Binder variants against Kingella kingae phosphoserine phosphatase

The target is phosphoserine phosphatase from Kingella kingae.

Target sequence: MEHNILIHVTPQYRAADSDIIQSRFAFSYKIKIENRSDEIITLRTRTWKITDACGNIENVHGVGVVGEQPTLYSGDCFEYQSGTQLDTPWGSMEGQYEFETSWGGRIEVVIPRFELKSDILPQ

Starting binder sequence: MVEVLAMRRDGERIVFILELDGEVYKIPAYRLPNGDVKYDIKNIKTSNPVEDLETFDKLAAEMRELLDEIEAGELKVSDYAMNVSDLE

Folding the sequences together gives this model.
């Protein structure tokens, strides 16, 4: 772990928000960011690579998360929930956060790839 | 250096045609109401995604800067709206 910033992701299929007949498969994911570093960091941007079961890729870049650019002191955590919709019953997400340190430096933290799987697939 | 060859509006999207190191890329992009940018980057000749991270990052950053400039009124899509058939 190069920067001691931990990313925990809990994905969930959202059957109530899906429309299987129209090939709309909704997923949520809860993310917990834990700052175990000695730095004071502020989340500035996120980038997602979203891959569906057909291999189609969509990239997303945005400022902050859920309308916030949280500042995390050493030992702080920040949690949020967001979601995405796939045209296929499974896919994956991976990405990165860009943080700014209190000294004006920038660090990128990888969000490891996680799977999105609907209830209609064997687990 | 990334060069802008063309831009075209396509509904809510702007399709950027950018050139880097002799290769040409098609980048459909749009700004969501929440401020996020959704996009894809493909080599226009092969339709393959960009595997080289440095190339991908340069193209994505240029596209985002162009989108910001268009939204700020500092750049007009019509100034780069070349022949539509050349974009297809």
């Amino acid at each position: 772990m190069e920067h001691n910033i931990l990313i925990h992701v809990t994905p969930q299929y959202r059957a109530a928000d899906s429309d299987i007949i129209q090939s709309r498969f909704a997923f949520s994911y809860k993310i917990k960011i834990e700052n175990r570093s000695d730095e004071i960091i502020t989340l500035r941007t996120r980038t997602w690579k979203i891959t569906d079961a057909c291999g189609n890729i969509e990239n997303v870049h945005g400022v902050g998360v859920v309308g916030e650019q949280p500042t995390l002191y050493s030992g702080d955590c920040f949690e949020y929930q967001s979601g995405t919709q796939l045209d296929t019953p499974w896919g994956s997400m991976e990405g990165q956060y860009e943080f700014e340190t209190s000294w004006g430096g920038r660090i990128e933290v990888v969000i490891p790839r996680f799977e999105l799987k609907s209830d209609i697939l064997p687990q | 250096m990334v060069e802008v060859l063309a831009m075209r509006r396509d509904g809510e999207r702007i399709v950027f045609i950018l050139e880097l190191d002799g290769e040409v890329y098609k980048i459909p992009a749009y700004r969501l109401p929440n401020g996020d940018v959704k996009y894809d980057i493909k080599n226009i000749k092969t339709s393959n995604p960009v595997e080289d991270l440095e190339t991908f990052d340069k193209l994505a950053a240029e596209m985002r800067e162009l989108l910001d400039e268009i939204e700020a009124g500092e750049l007009k899509v019509s100034d780069y709206a070349m022949n539509v058939s050349d974009l297809e």

All structures here are computer models, and every effect on binding is predicted from them rather than measured.

1. Problem: With the starting binder as the template, what does R64T in helix 1 do? Solution: It is predicted to weaken binding. R64 rests against the target's H61, whereas the threonine mutant cannot be placed reliably on the target. A short, branched side chain may be unable to reach the histidine ring.

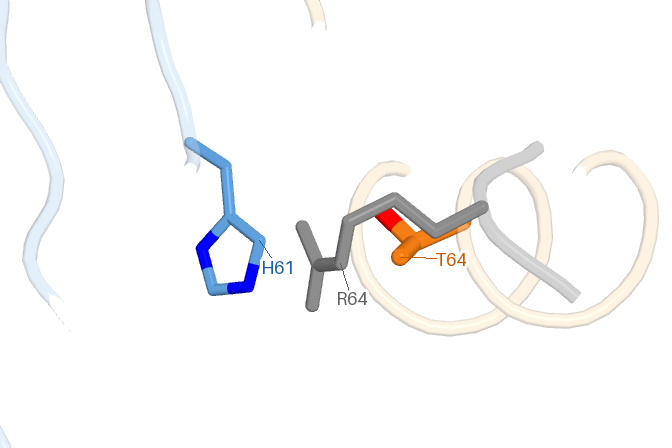
R64T near target H61, with the old side chain gray, the new one orange and the target's residues blue. Only one of the repeated predictions is pictured each time, with dashes for its possible hydrogen bonds; a bond that most other predictions lack is treated as absent in the text.

2. Problem: How does the loop mutation P49Y fare? Solution: It ranks higher and becomes the template. Proline has no lasting contact with the target, but tyrosine lies against target I57 and hydrogen-bonds to its backbone. A ring tipped with a hydroxyl seems suited to a spot offering both a hydrophobic side chain and an accessible backbone.

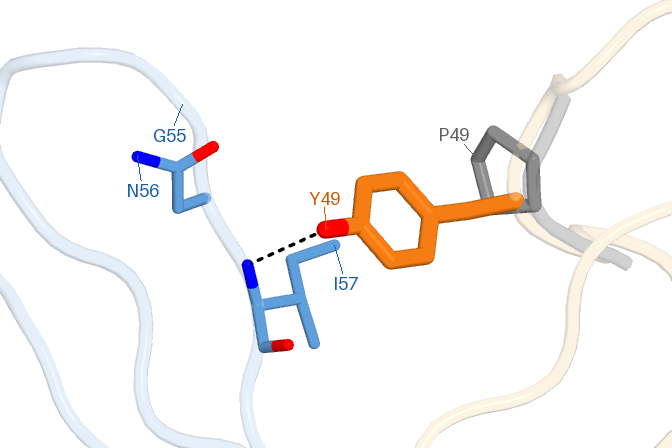
P49Y with target G55, N56 and I57.

3. Problem: What follows from Y39L in strand 4? Solution: Predicted binding is greatly diminished. Y39 pairs backbone to backbone with target N59 and also presses against that residue; with leucine, the model finds no dependable arrangement. Leucine has the same backbone groups, so the loss probably stems from the side chain.

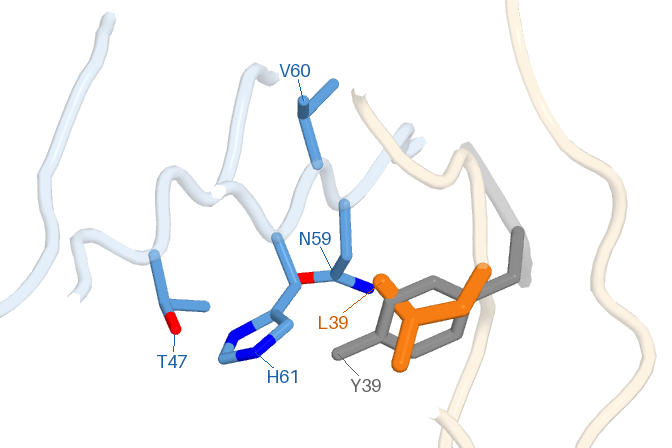
Y39L with target T47, N59, V60 and H61.

4. Problem: Where does F56D, in helix 1, rank? Solution: It ranks lower than the template. Phenylalanine leans on target N59, while aspartate only grazes target K49. The small, charged group likely leaves bare a surface that the ring covers.

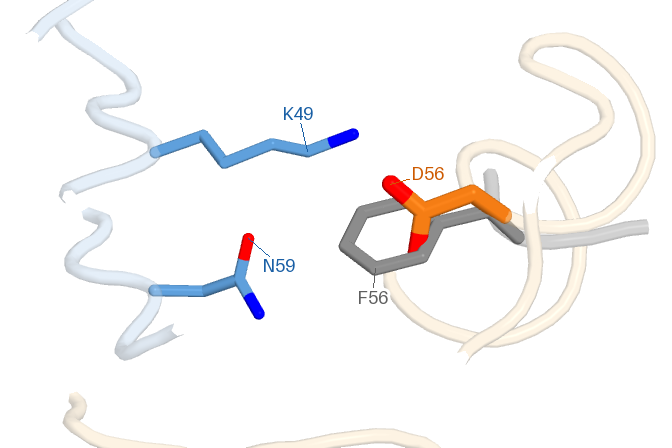
F56D with target K49 and N59.

5. Problem: Back in the loop, what is the effect of Y49R? Solution: The mutation is computed to be unfavorable. Arginine still lies against target I57, but the hydrogen bond moves from the backbone of I57 to that of target G55. The rigid ring may fit this spot better than a flexible, charged chain.

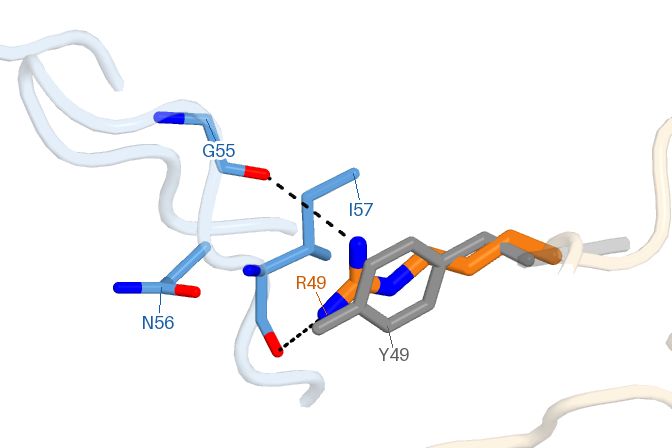
Y49R with target G55, N56 and I57.

6. Problem: How does strand 4 respond to D36P? Solution: The mutant scores far below the template. D36 forms a salt bridge with target R46 and touches target V60, and the proline mutant has no reliable placement. Proline removes the charge and may also distort the strand.

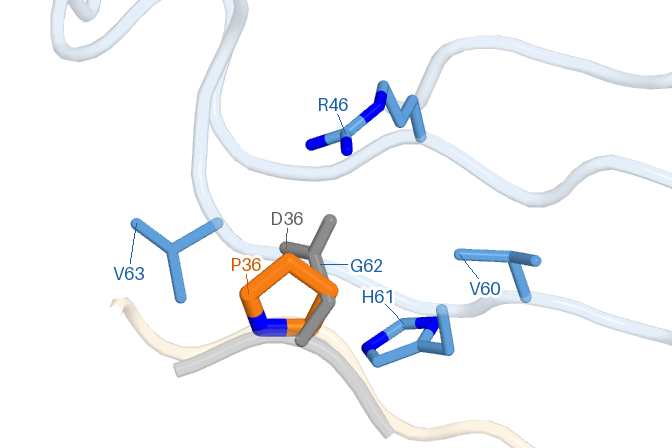
D36P overlaid on the template's pose, with target R46, V60 and H61 among the residues drawn.

7. Problem: What happens when D36F and Y39F are made together? Solution: They are predicted to weaken binding sharply. The binder loses the acid that pairs with target R46 and the hydroxyl of the tyrosine beside target N59, and its position becomes uncertain. A lost salt bridge would agree with D36P, but the two mutations cannot be judged separately.

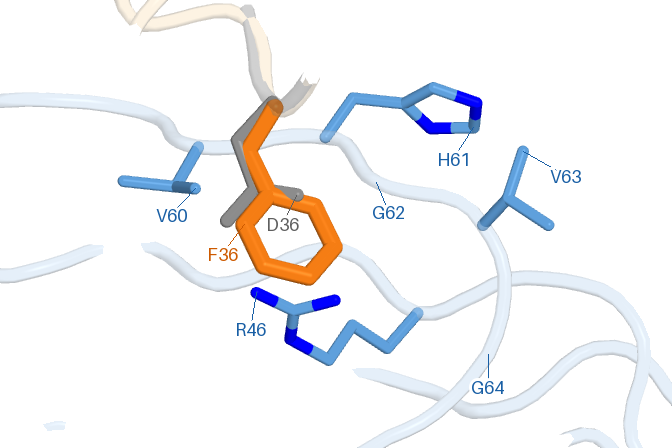
D36F overlaid on the template's pose, with target R46 and V60 through G64.

8. Problem: What does R64N do in helix 1? Solution: It ranks far lower. The arginine's contact with target H61 gives way to a complex that cannot be modelled with confidence. Like threonine, asparagine may be too short for this position.

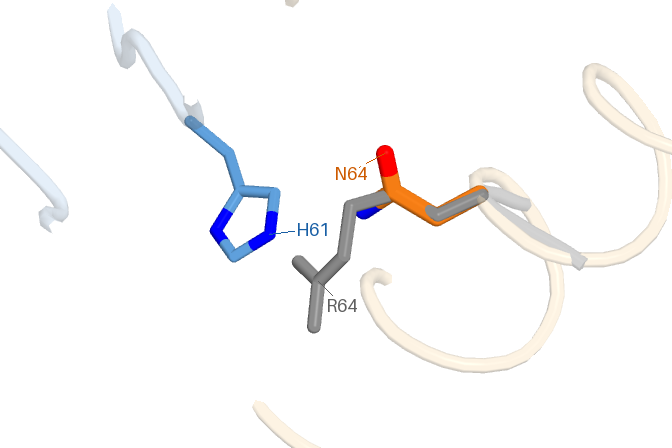
R64N with target H61.

9. Problem: How does L53K, in the same helix, compare with the template? Solution: It is predicted to strengthen binding and is carried forward. Leucine makes no consistent target contact, whereas lysine forms a salt bridge with target E108 and a hydrogen bond to target Q96. These gains apparently outweigh any repulsion from the binder's D57, which now sits near the similarly charged E108.

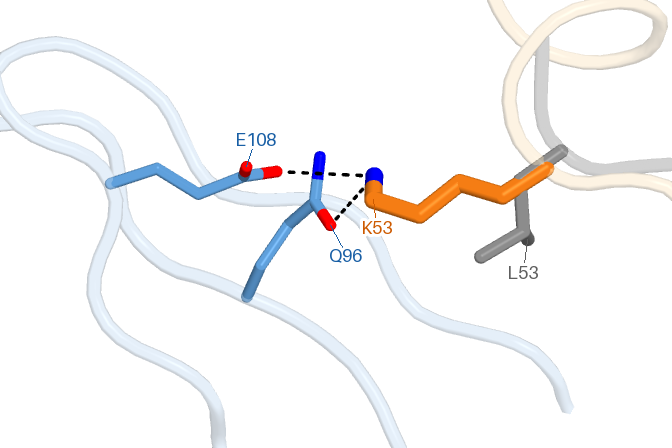
L53K with target Q96 and E108.

10. Problem: What comes of K38M in strand 4? Solution: It is computed to be strongly unfavorable. K38 lies along target E58 and V60 and forms a salt bridge with E58; the methionine mutant yields no trustworthy complex. Methionine is similarly long but neutral, which points to the charge as the missing feature.

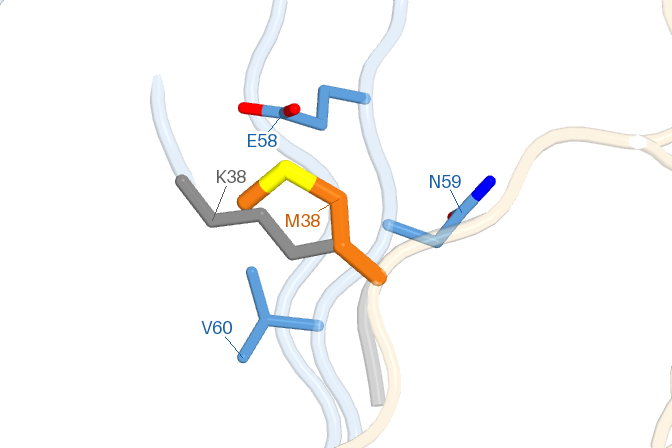
K38M overlaid on the template's pose, with target E58, N59 and V60.

11. Problem: Does Y30R in strand 3 change the ranking? Solution: The mutant scores above the template and replaces it. Neither residue touches the target consistently, so the contacts do not explain the gain.

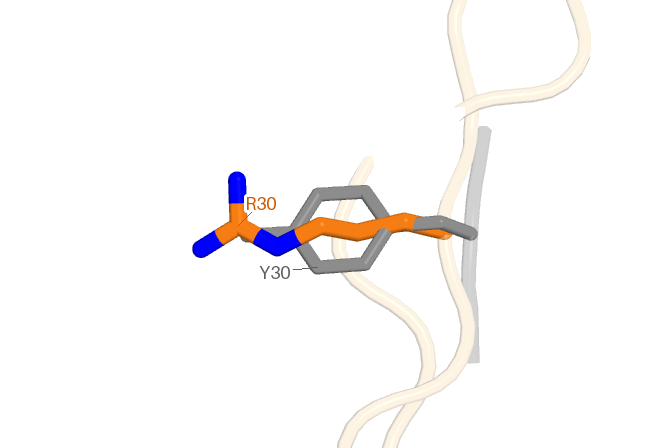
Y30R, with no target residue near enough to draw.

12. Problem: How does K38L fare in strand 4? Solution: It is predicted to diminish binding greatly. Leucine keeps the contacts with target E58 and V60 but cannot form the salt bridge. Together with K38M, this suggests that hydrophobic contact is no substitute for a positive charge beside E58.

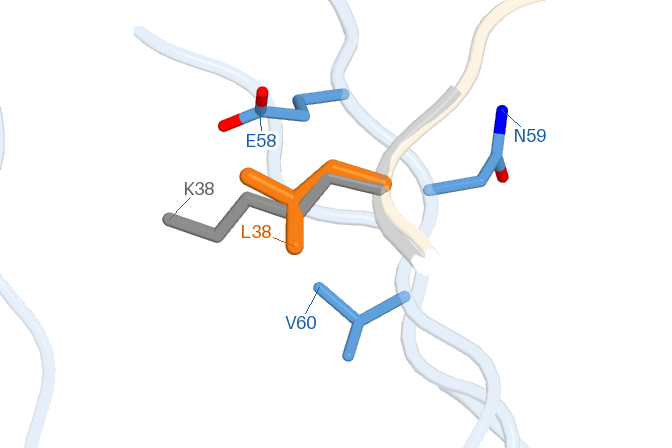
K38L with target E58, N59 and V60.

13. Problem: Further along that strand, what does D40S do? Solution: It is predicted to boost binding and joins the template. Both aspartate and serine only brush target I57 and N59, but the binder's Y49 gains a contact with target N56. The benefit may therefore be indirect, through a small adjustment in how the loop sits.

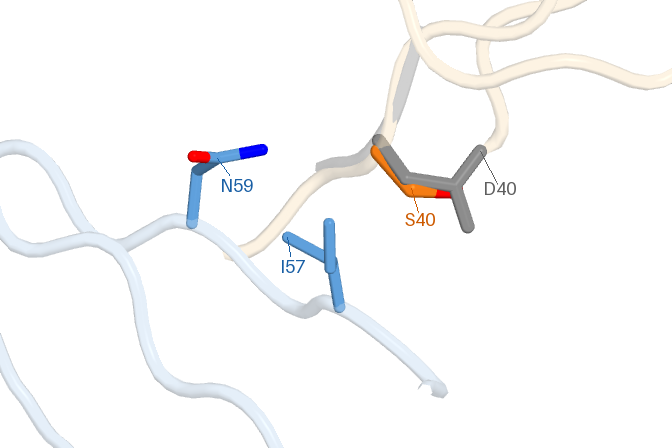
D40S with target I57 and N59.

14. Problem: Where does the double mutant K38Y and Y39H rank? Solution: It ranks far lower. In the template these strand residues supply the salt bridge to target E58, along with packing and backbone hydrogen bonds to target N59. The mutant has no well-defined position on the target. Both sites are sensitive in single mutants, so either mutation or both could be responsible.

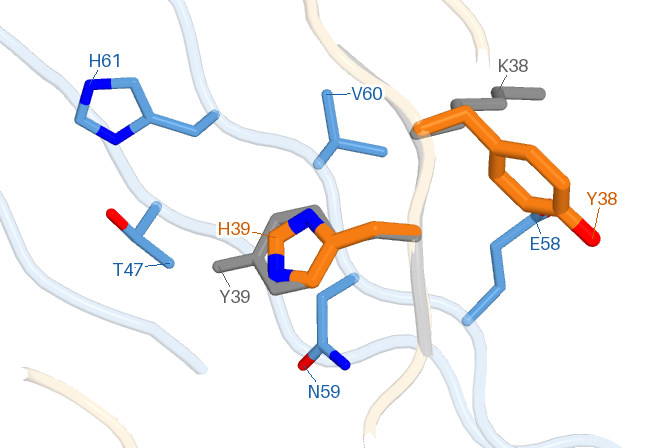
K38Y and Y39H overlaid on the template's pose, with target T47 and E58 through H61.

15. Problem: What results from I17Y in strand 2 combined with R64E in helix 1? Solution: The pair is computed to be favorable, and both mutations are kept. Position 17 has no stable target contact before or after, while glutamate rests against target H61 as arginine does. Given the threonine and asparagine mutants, reach may matter more than the sign of the charge at position 64, though neither mutation can be credited alone.

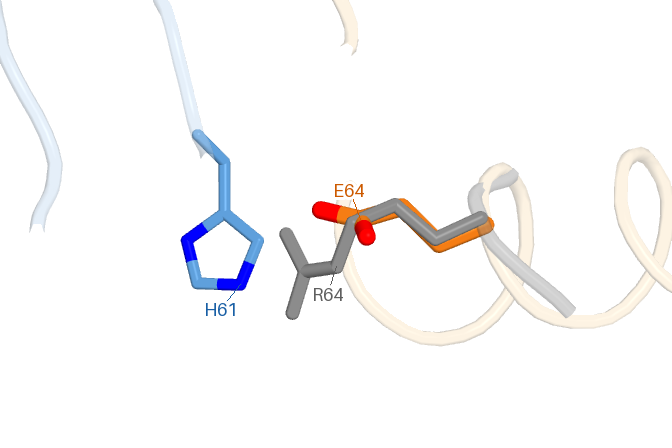
R64E with target H61.

16. Problem: What is the effect of S40V in strand 4? Solution: Predicted binding is about unchanged, and the template keeps serine. Valine skims target E58 as well as the I57 and N59 that serine brushes. Such glancing contacts seem to offer little reward for extra hydrophobic surface.

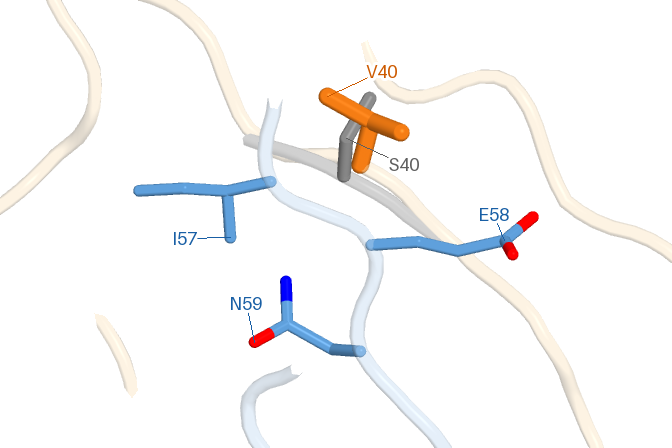
S40V with target I57, E58 and N59.

17. Problem: How do I41Q in strand 4 and N48E in the loop fare together? Solution: The mutant ranks about level with the template, and neither mutation is kept. Q41 picks up a faint contact with target N59, while position 48 has no persistent target contact with either side chain. Both appear peripheral to the interface.

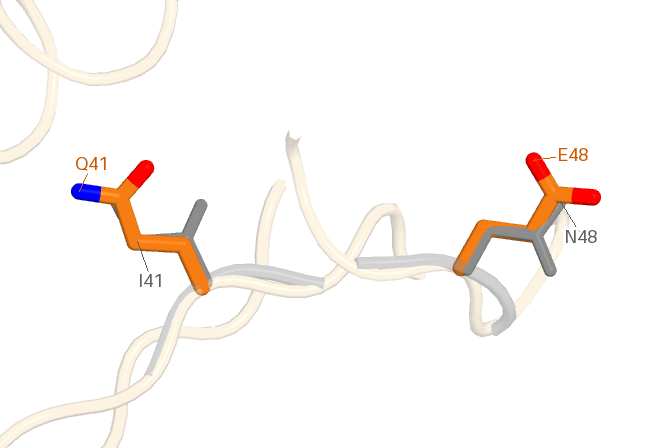
I41Q and N48E, with no target residue near enough to draw.

18. Problem: What do Y49Q in the loop and K53Q in helix 1 do as a pair? Solution: They score below the template, which stays as it is. Q49 still touches target I57 but loses the hydrogen bond to its backbone and the contact with target N56. Neutral Q53 gives up the salt bridge to target E108. Either loss could contribute.

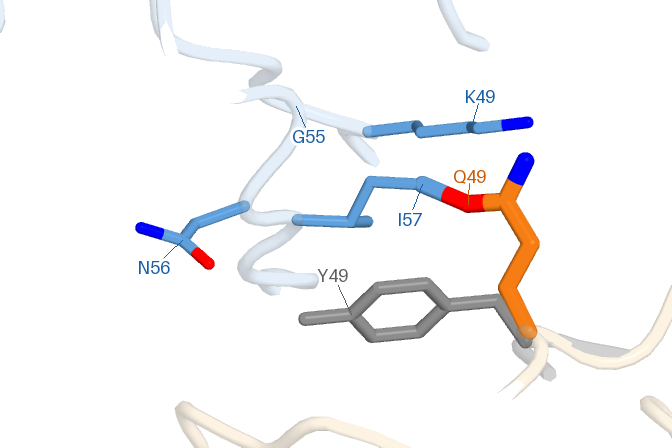
Y49Q with target K49, G55, N56 and I57.

The best design overall is mutant 15, which carries I17Y, Y30R, D40S, P49Y, L53K and R64E. It ranks far higher than the starting binder, and its interface is predicted with confidence.

Final binder sequence: MVEVLAMRRDGERIVFYLELDGEVYKIPARRLPNGDVKYSIKNIKTSNYVEDKETFDKLAAEMEELLDEIEAGELKVSDYAMNVSDLE

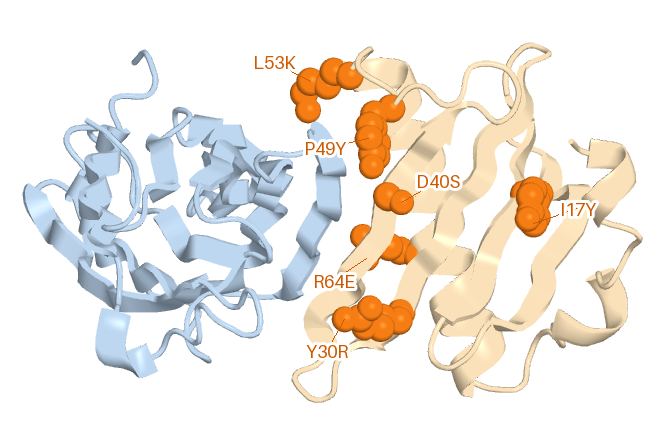
The whole final complex, with the target pale blue, the binder pale orange and side chains that differ from the start as orange spheres.

Against this target, the predictions favor a binder whose strand 4 pairs with a target strand, through backbone hydrogen bonds from V37 to target H61 and from Y39 to target N59. Along that strand they favor an acid at position 36 for target R46, a positive side chain at 38 for target E58, and tyrosine at 39. Every mutant that alters these three positions ranks far lower.

Around this core, the models prefer tyrosine at binder position 49 against target N56 and I57, lysine at 53 for target E108, and phenylalanine at 56 against target N59. Position 64 appears to need enough length to reach target H61, as arginine and glutamate have. Serine and valine do about equally well at 40, while R30 and Y17 are retained without a clear interface role. The predictions argue against neutral replacements at 36 or 38, leucine at 39, arginine at 49, aspartate at 56 and short side chains at 64.